Substitutions in a minibinder designed against a Methanomicrobiales PIN domain protein

Target, a PIN domain protein from Methanomicrobiales: MSGGINVYLIDTNIFLEYILKRQHVREVRDFFYRVDPALLHMTDFSLHTLGVIYLREQKAGDFLTFINEDILASGIRILSLDPDNFAKIAEVSTRFHLDFDDAYQYTIADLNNLTIVSYDRDFDRTEKGRREPQDLLT

Starting minibinder: MSRWDRLLARLKKYIRKIRDGDLTADDAADFLSIIEEMAAIDLDRFFEGLSIAEMQVIRRFIRRLRQ

Predicted complex (target, then binder):
Amino acid sequence: MSGGINVYLIDTNIFLEYILKRQHVREVRDFFYRVDPALLHMTDFSLHTLGVIYLREQKAGDFLTFINEDILASGIRILSLDPDNFAKIAEVSTRFHLDFDDAYQYTIADLNNLTIVSYDRDFDRTEKGRREPQDLLT
Amino acid sequence: MSRWDRLLARLKKYIRKIRDGDLTADDAADFLSIIEEMAAIDLDRFFEGLSIAEMQVIRRFIRRLRQ
Repeated sequence: MSGGINVYLIDTNIFLEYILKRQHVREVRDFFYRVDPALLHMTDFSLHTLGVIYLREQKAGDFLTFINEDILASGIRILSLDPDNFAKIAEVSTRFHLDFDDAYQYTIADLNNLTIVSYDRDFDRTEKGRREPQDLLT
Repeated sequence: MSRWDRLLARLKKYIRKIRDGDLTADDAADFLSIIEEMAAIDLDRFFEGLSIAEMQVIRRFIRRLRQ
């Protein structure tokens, strides 16, 4: 049963807090330290978004370090959406009034029964909701 | 090069030794001593200097010592 061990989808904004050392960076680092990375997932969309930001900032080397040291070496899994399920994005977007990006993340989380970890309050409109890193450290 | 930077470099050397299976008992004692010193000085700065994978090497090492 999934009730004893939670598996997580880490939304893009969590990684942005970590990389850019924003206001909540301490709780995000504590979360990444305390939670086994085998329980953590991210989407190919989040990875793409982070790649765009890194390259725009002329930090391609730092992006490669992030991929190799923070993602691959830690064991965080990268998920993508099977094209057969893309119609679900539109259904999720309409049902919960989510933009495309949030609906993509939600669709992957729902299909894989993952708890969404995000600072984006738009997920509060959804059936799965969301958790913040601080909520998971108590 | 500051003392902090020297401690961090030694810490990362030991992390690589753990990954390679090459950590001796003397290395393990020094490794733990460095962690205790750096964490006591500035825990936030300590984690800031580490990747997620490096943090997990340390977490697993400490957890095994407490069994």

All structures and effects on binding described here were predicted computationally, and none was measured in the laboratory.

(1) The first mutant was R19K/F47Y/A53L. Binder R19 grazed target E69, F47 rested on target Y33, and A53 lay against target A73 and S74, with a backbone hydrogen bond to E69. Predicted affinity was greatly reduced. No reliable complex emerged; leucine may have been too bulky so near the target backbone.

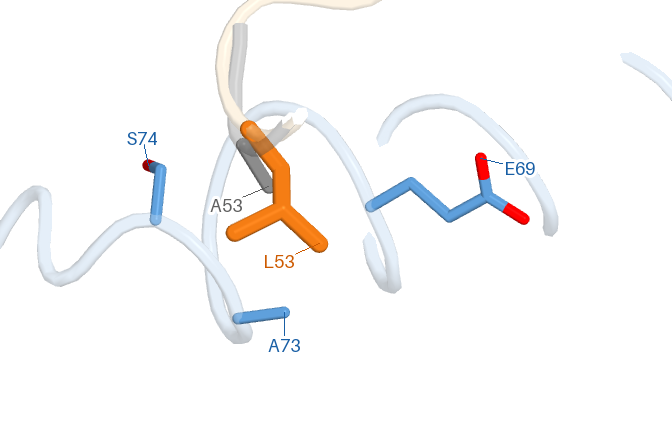
A53L beside target E69, A73 and S74, with the old side chain gray, the new one orange and target residues blue. In every panel, a dashed line is a polar contact in that particular model; the description keeps to bonds found in a majority of the models.

(2) R19Q/F47L/Q56K/I58V again changed binder R19 and F47, along with I58, which had no stable contact, and Q56, which touched target P37 and hydrogen-bonded to the backbone of F32 and Y33. Modelled association improved, and this became the parent sequence. L47 contacted target R29 and Y33, V58 reached Y33, and K56 kept P37 while bonding to the S74 backbone; Q19 lost contact. Fuller nonpolar coverage of target Y33 may have helped, although no substitution was isolated.

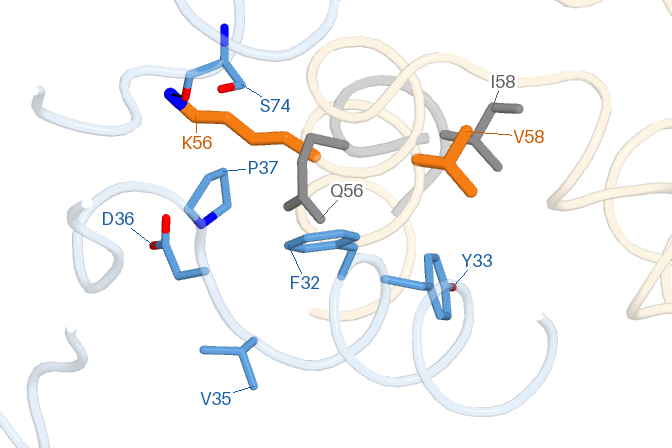
Q56K and I58V with target F32, Y33, P37 and S74.

(3) In E48D/S51A/I52K/R63H, binder E48 had formed a salt bridge with target K21, S51 had touched target E69, and R63 had been free. I52 had nestled among target Y18, F32, P37, D70, S74 and I76. The mutant was predicted to bind far more weakly than the parent sequence. Its placement was uncertain, plausibly because lysine brought a charge into a largely hydrophobic pocket.

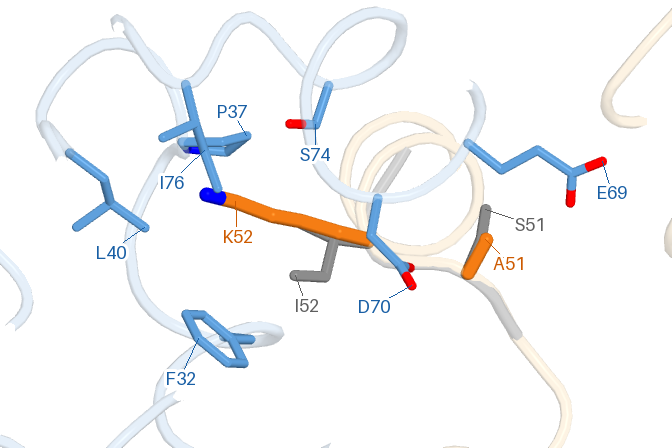
I52K and S51A, superposed on the parent pose, with target F32, E69, D70 and I76.

(4) L43Y replaced a leucine in the binder's third helix that had no lasting target contact. Predicted affinity exceeded that of the parent sequence, and the substitution was kept. Y43 lay against target D30 and Y33 and hydrogen-bonded to D30, while binder E48 gained a salt bridge with target R29. Tyrosine probably suited the site by offering both a ring for packing and a hydroxyl for the carboxylate.

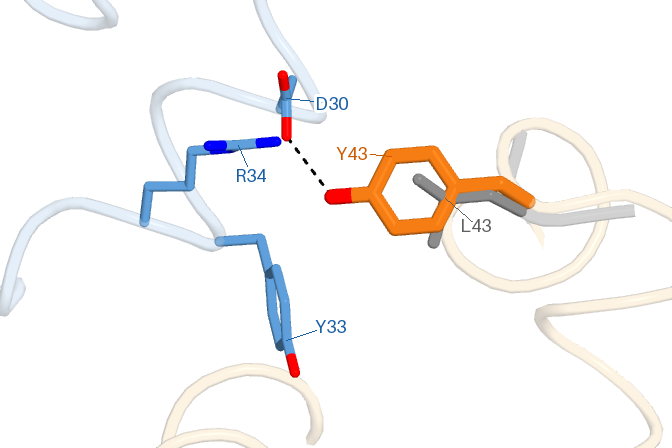
L43Y with target D30, Y33 and R34.

(5) E48D shortened the binder side chain that paired with target K21 and R29. Computed affinity was reduced. D48 retained both salt bridges, so the contacts did not explain the loss, although the shorter reach may have strained their geometry.

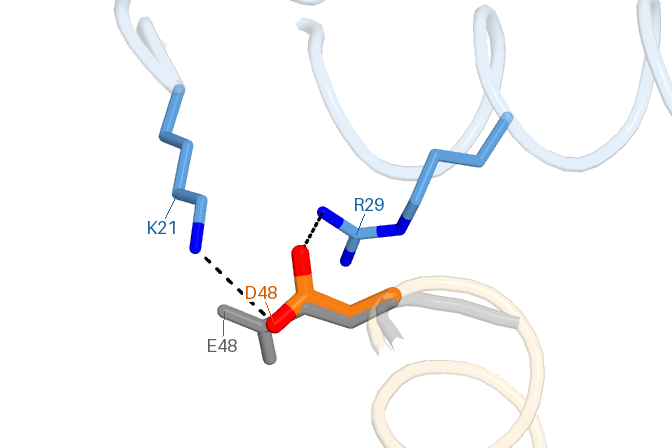
E48D with target K21 and R29.

(6) E48D/L50E/R59I combined that shortening with changes to binder L50, which brushed target Y18, and R59, which lay along target Y33, R34 and D36 and hydrogen-bonded to the R34 backbone. Association deteriorated sharply in the model, with no dependable binding mode. Isoleucine could not supply arginine's side-chain hydrogen bond, which may have compounded the cost of E48D.

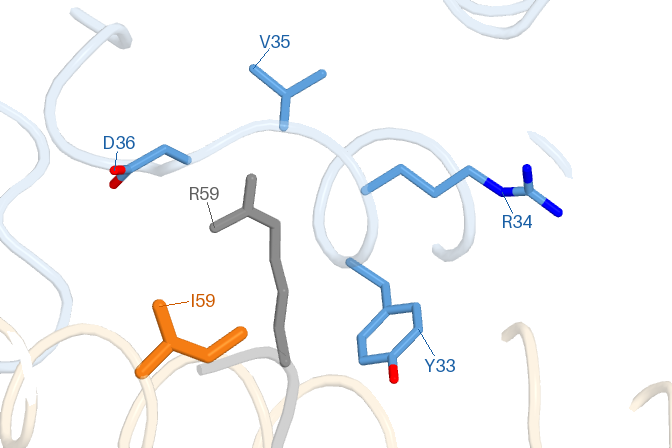
R59I, superposed on the parent pose, with target Y33, R34 and D36.

(7) D44L/L47V/I52V/R59K altered binder D44, salt-bridged to target R26, and L47, which touched target R29 and Y33, together with pocket residue I52 and R59. Far weaker binding was predicted, and the parent sequence stood. No convincing complex formed. Losing an ion pair while shortening the other side chains probably loosened several parts of the interface at once.

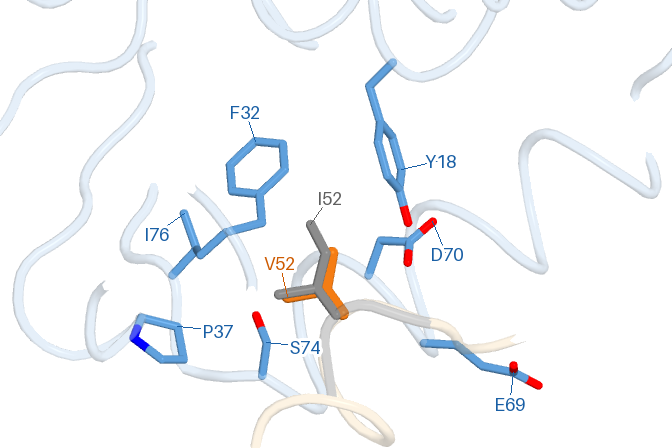
I52V, superposed on the parent pose, with target Y18, F32, D70 and I76.

(8) L50A/V58I/R59P changed binder L50 near target Y18, V58 on target Y33, and R59 along target R34. Expected affinity trailed that of the parent sequence by a wide margin, and the binder found no settled position. Proline removed the arginine side chain and, lacking a backbone NH, may also have distorted the fourth helix.

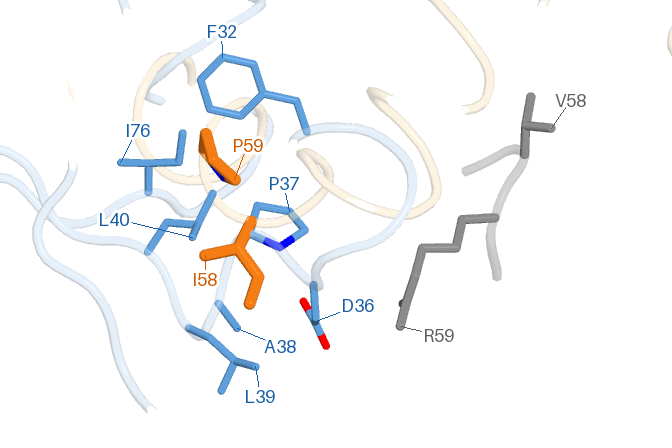
R59P and V58I, superposed on the parent pose, with target F32, D36 and P37.

(9) Y43W/L47F/I52V/R59K replaced binder Y43, the partner of target D30, restored the original phenylalanine beside target Y33, and repeated the substitutions at the pocket and at R59. Predicted affinity fell steeply, leaving no trustworthy structure. I52V and R59K were shared with mutant 7, suggesting that even conservative changes there could be costly, but neither was tested alone.

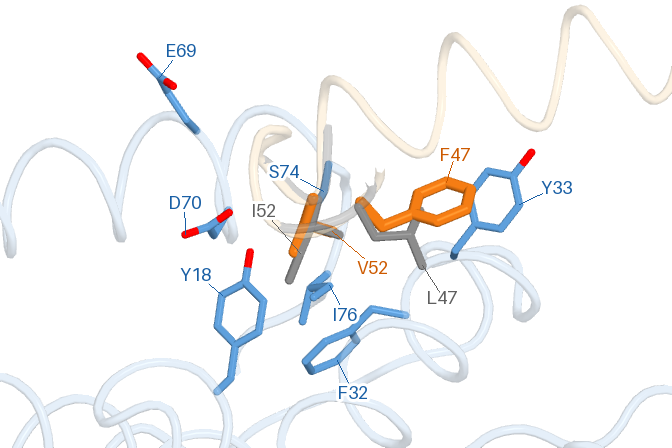
I52V and L47F, superposed on the parent pose, with target Y18, F32, Y33 and I76.

(10) E48G/L50F/K56R changed binder E48, paired with target K21 and R29, L50 near target Y18, and K56, which touched target P37 and bonded to the S74 backbone. Modelled association deteriorated. G48 lost both salt bridges, F50 still only skimmed Y18, and R56 kept P37 without the hydrogen bond. The lost polar contacts probably outweighed a new contact between binder M55 and target R29.

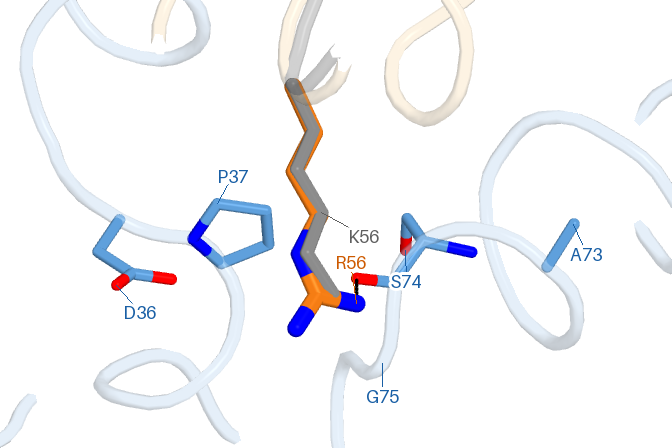
K56R with target D36, P37 and S74.

(11) L50K/A53L/R63N altered binder L50 and R63, which lightly touched target Y18 and R34 respectively, and A53, set against target A73 and S74. The mutant was expected to bind much more weakly and could not be placed reliably. It shared A53L with mutant 1, consistent with limited room at position 53.

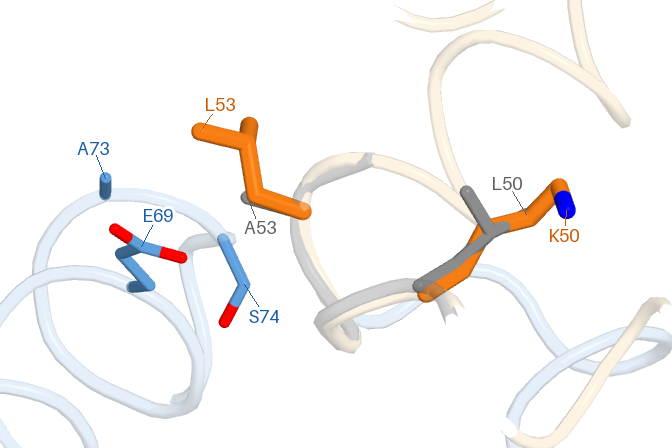
A53L and L50K with target E69, A73 and S74.

(12) Y43F/E48D/I52L/R63K changed the binder's partner for target D30, its salt-bridging glutamate, its pocket isoleucine and the peripheral R63. Computed affinity lay far below that of the parent sequence. F43 kept target Y33 but lost D30, D48 paired only with target R29, and L52 no longer reached target S74 or I76. Binder M55 and V58 also lost target F32 and Y33, respectively. The missing hydroxyl and poorer pocket fit probably contributed, despite new contacts from binder D44 to target R29.

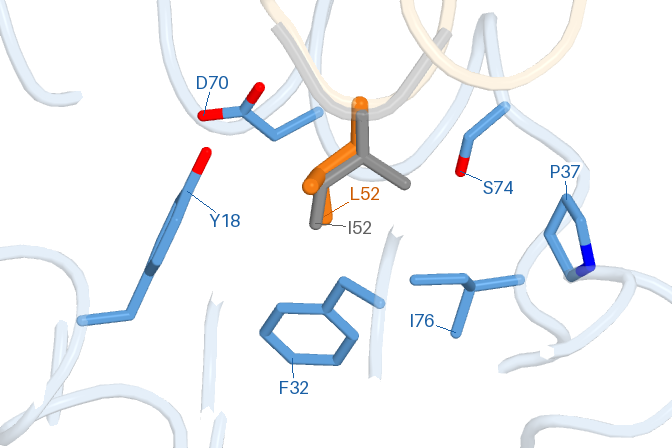
I52L with target Y18, F32, S74 and I76.

(13) D44L/I52F/A53R replaced binder D44, paired with target R26, I52 in the pocket, and A53 beside target A73 and S74. Predicted affinity was greatly reduced. R53 gained a salt bridge with target E69, but L44 lost the one with R26, and binder E48 lost its own with target K21 and R29. Neither F52 nor R53 touched target S74, so their bulk may have shifted the binder.

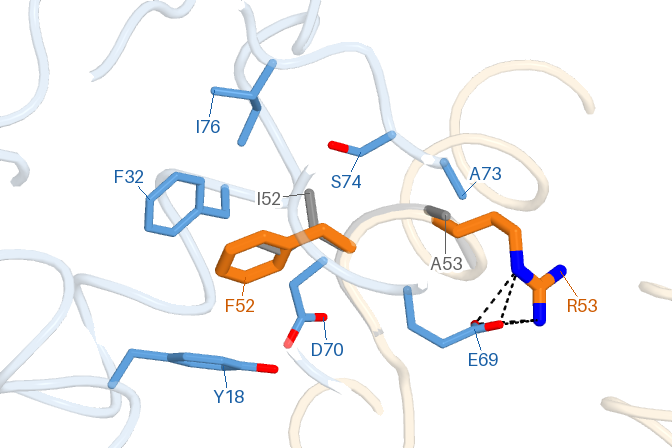
I52F and A53R with target Y18, F32, E69, A73 and S74.

(14) K13A/L32G/A53G changed binder K13 and L32, neither in stable contact with the target, and A53 against target A73 and S74. Association improved in the model, and all three substitutions entered the parent sequence. G53 gave up those contacts but kept the backbone hydrogen bond to target E69. Binder L47 gained target D30 and M55 gained target R29, while E48 lost its salt bridge to target K21. Glycine may have allowed closer seating, although the other substitutions could have acted through the binder's fold.

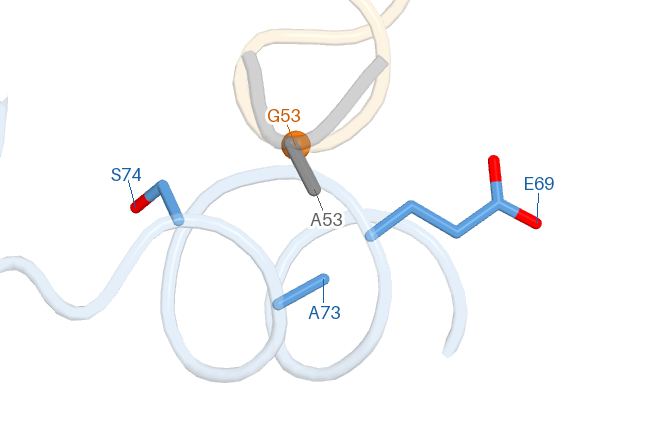
A53G with target E69, A73 and S74.

(15) L47E/I52F/K56Q altered binder L47, now against target R29, D30 and Y33, I52 in the pocket, and K56 on target P37 and S74. Much weaker binding was predicted, with no well-defined complex. Glutamate beside target D30 may have been repelled, and phenylalanine may have fitted the pocket poorly.

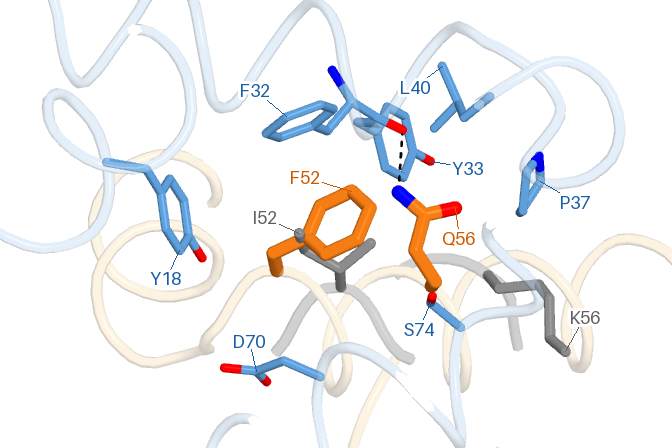
I52F and K56Q, superposed on the parent pose, with target Y18, F32, P37 and S74.

(16) D5E/G32L/L47E/V58I changed the noncontacting binder residues D5 and G32, and L47 and V58, which both touched target Y33. Modelled affinity fell far short of that of the parent sequence, and the binding mode was unresolved. Since G32L and V58I merely restored starting residues, the recurring L47E, a charge at a packing position, was the likeliest cause.

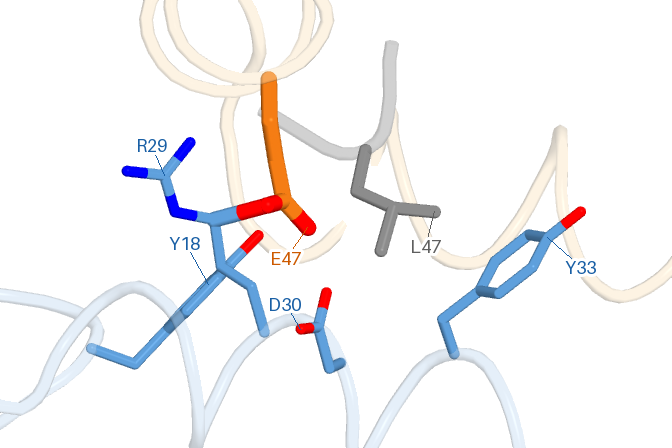
L47E, superposed on the parent pose, with target R29, D30 and Y33.

(17) L47N/E48R/M55L/R59F replaced binder L47 and R59, both on target Y33, E48 against target R29, and M55, which spanned target R29, F32 and Y33. Predicted affinity dropped sharply, and no credible complex remained. R48 may have repelled target R29, while the other substitutions probably disturbed packing around Y33.

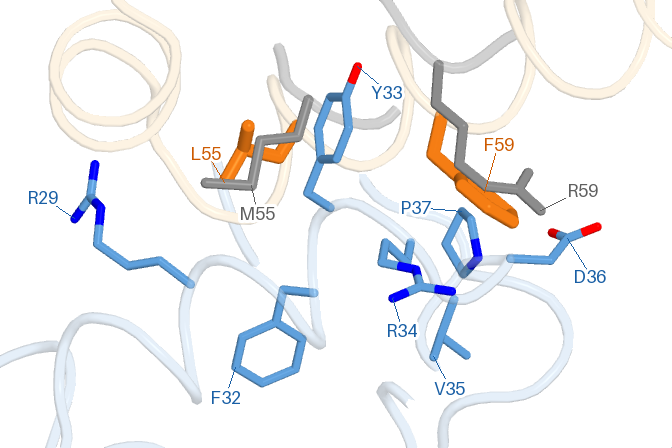
R59F and M55L, superposed on the parent pose, with target R29, F32, Y33 and R34.

(18) R16E reversed a charge in the binder's first helix, at a residue without stable target contact. Predicted association held at about the same level, and the parent sequence was retained. E16 likewise stayed clear of the target, which probably explained the tolerance.

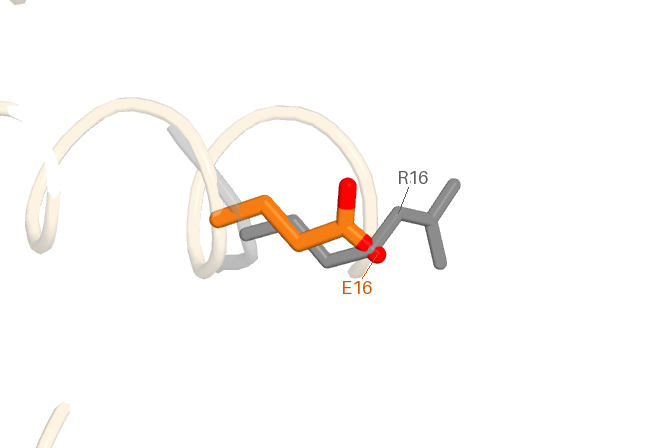
R16E, with no target residue near enough to be drawn.

(19) R6E/A39L/M55K changed the noncontacting binder residues R6 and A39, and M55, which lay on target R29, F32 and Y33. The mutant was predicted to bind more weakly than the parent sequence. K55 kept those contacts and added a hydrogen bond to target Y18, while binder E54 came close to the like-charged target E69. Placing lysine among aromatic rings and beside an arginine may have cost more than the new bond returned.

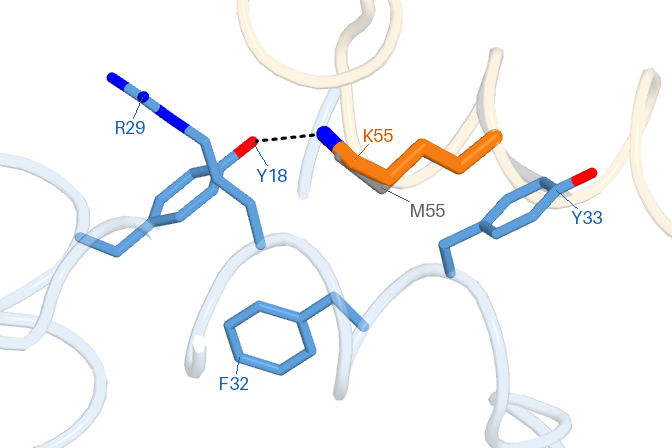
M55K with target Y18, R29, F32 and Y33.

The best design was mutant 14, which carried K13A/R19Q/L32G/L43Y/F47L/A53G/Q56K/I58V relative to the start. It was predicted to bind far better than the starting minibinder, through a confidently modelled interface.

Final minibinder: MSRWDRLLARLKAYIRKIQDGDLTADDAADFGSIIEEMAAIDYDRFLEGLSIGEMKVVRRFIRRLRQ

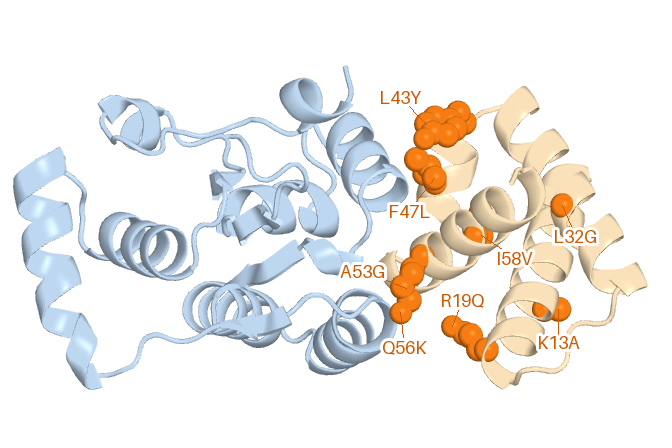
The final complex, with the target pale blue, the binder pale orange and side chains differing from the start as orange spheres.

The predictions favored an interface built on the binder's third and fourth helices. Binder Y43, L47, M55, V58 and R59 surrounded target Y33, with uncharged packing side chains preferred at 47, 55 and 58. Tyrosine at 43, which also hydrogen-bonded to target D30, gave the only gain traceable to a single substitution. Isoleucine at 52 filled the pocket lined by target Y18, F32 and I76, and arginine at 59 reached the target R34 backbone. Every mutant altering either residue fared far worse in the model, though always with other substitutions present.

The predictions also favored a small residue at binder position 53, where the backbone met target E69, and lysine at 56 against target P37 and S74. Acidic binder residues suited the target's arginines, with D44 facing R26 and glutamate, rather than aspartate, at 48 facing R29. The changes to avoid, judged mostly from combined substitutions, were bulk at 53, charge at 47, 52 or 55, any reshaping of I52, and loss of the polar groups at 43, 44, 48 and 59.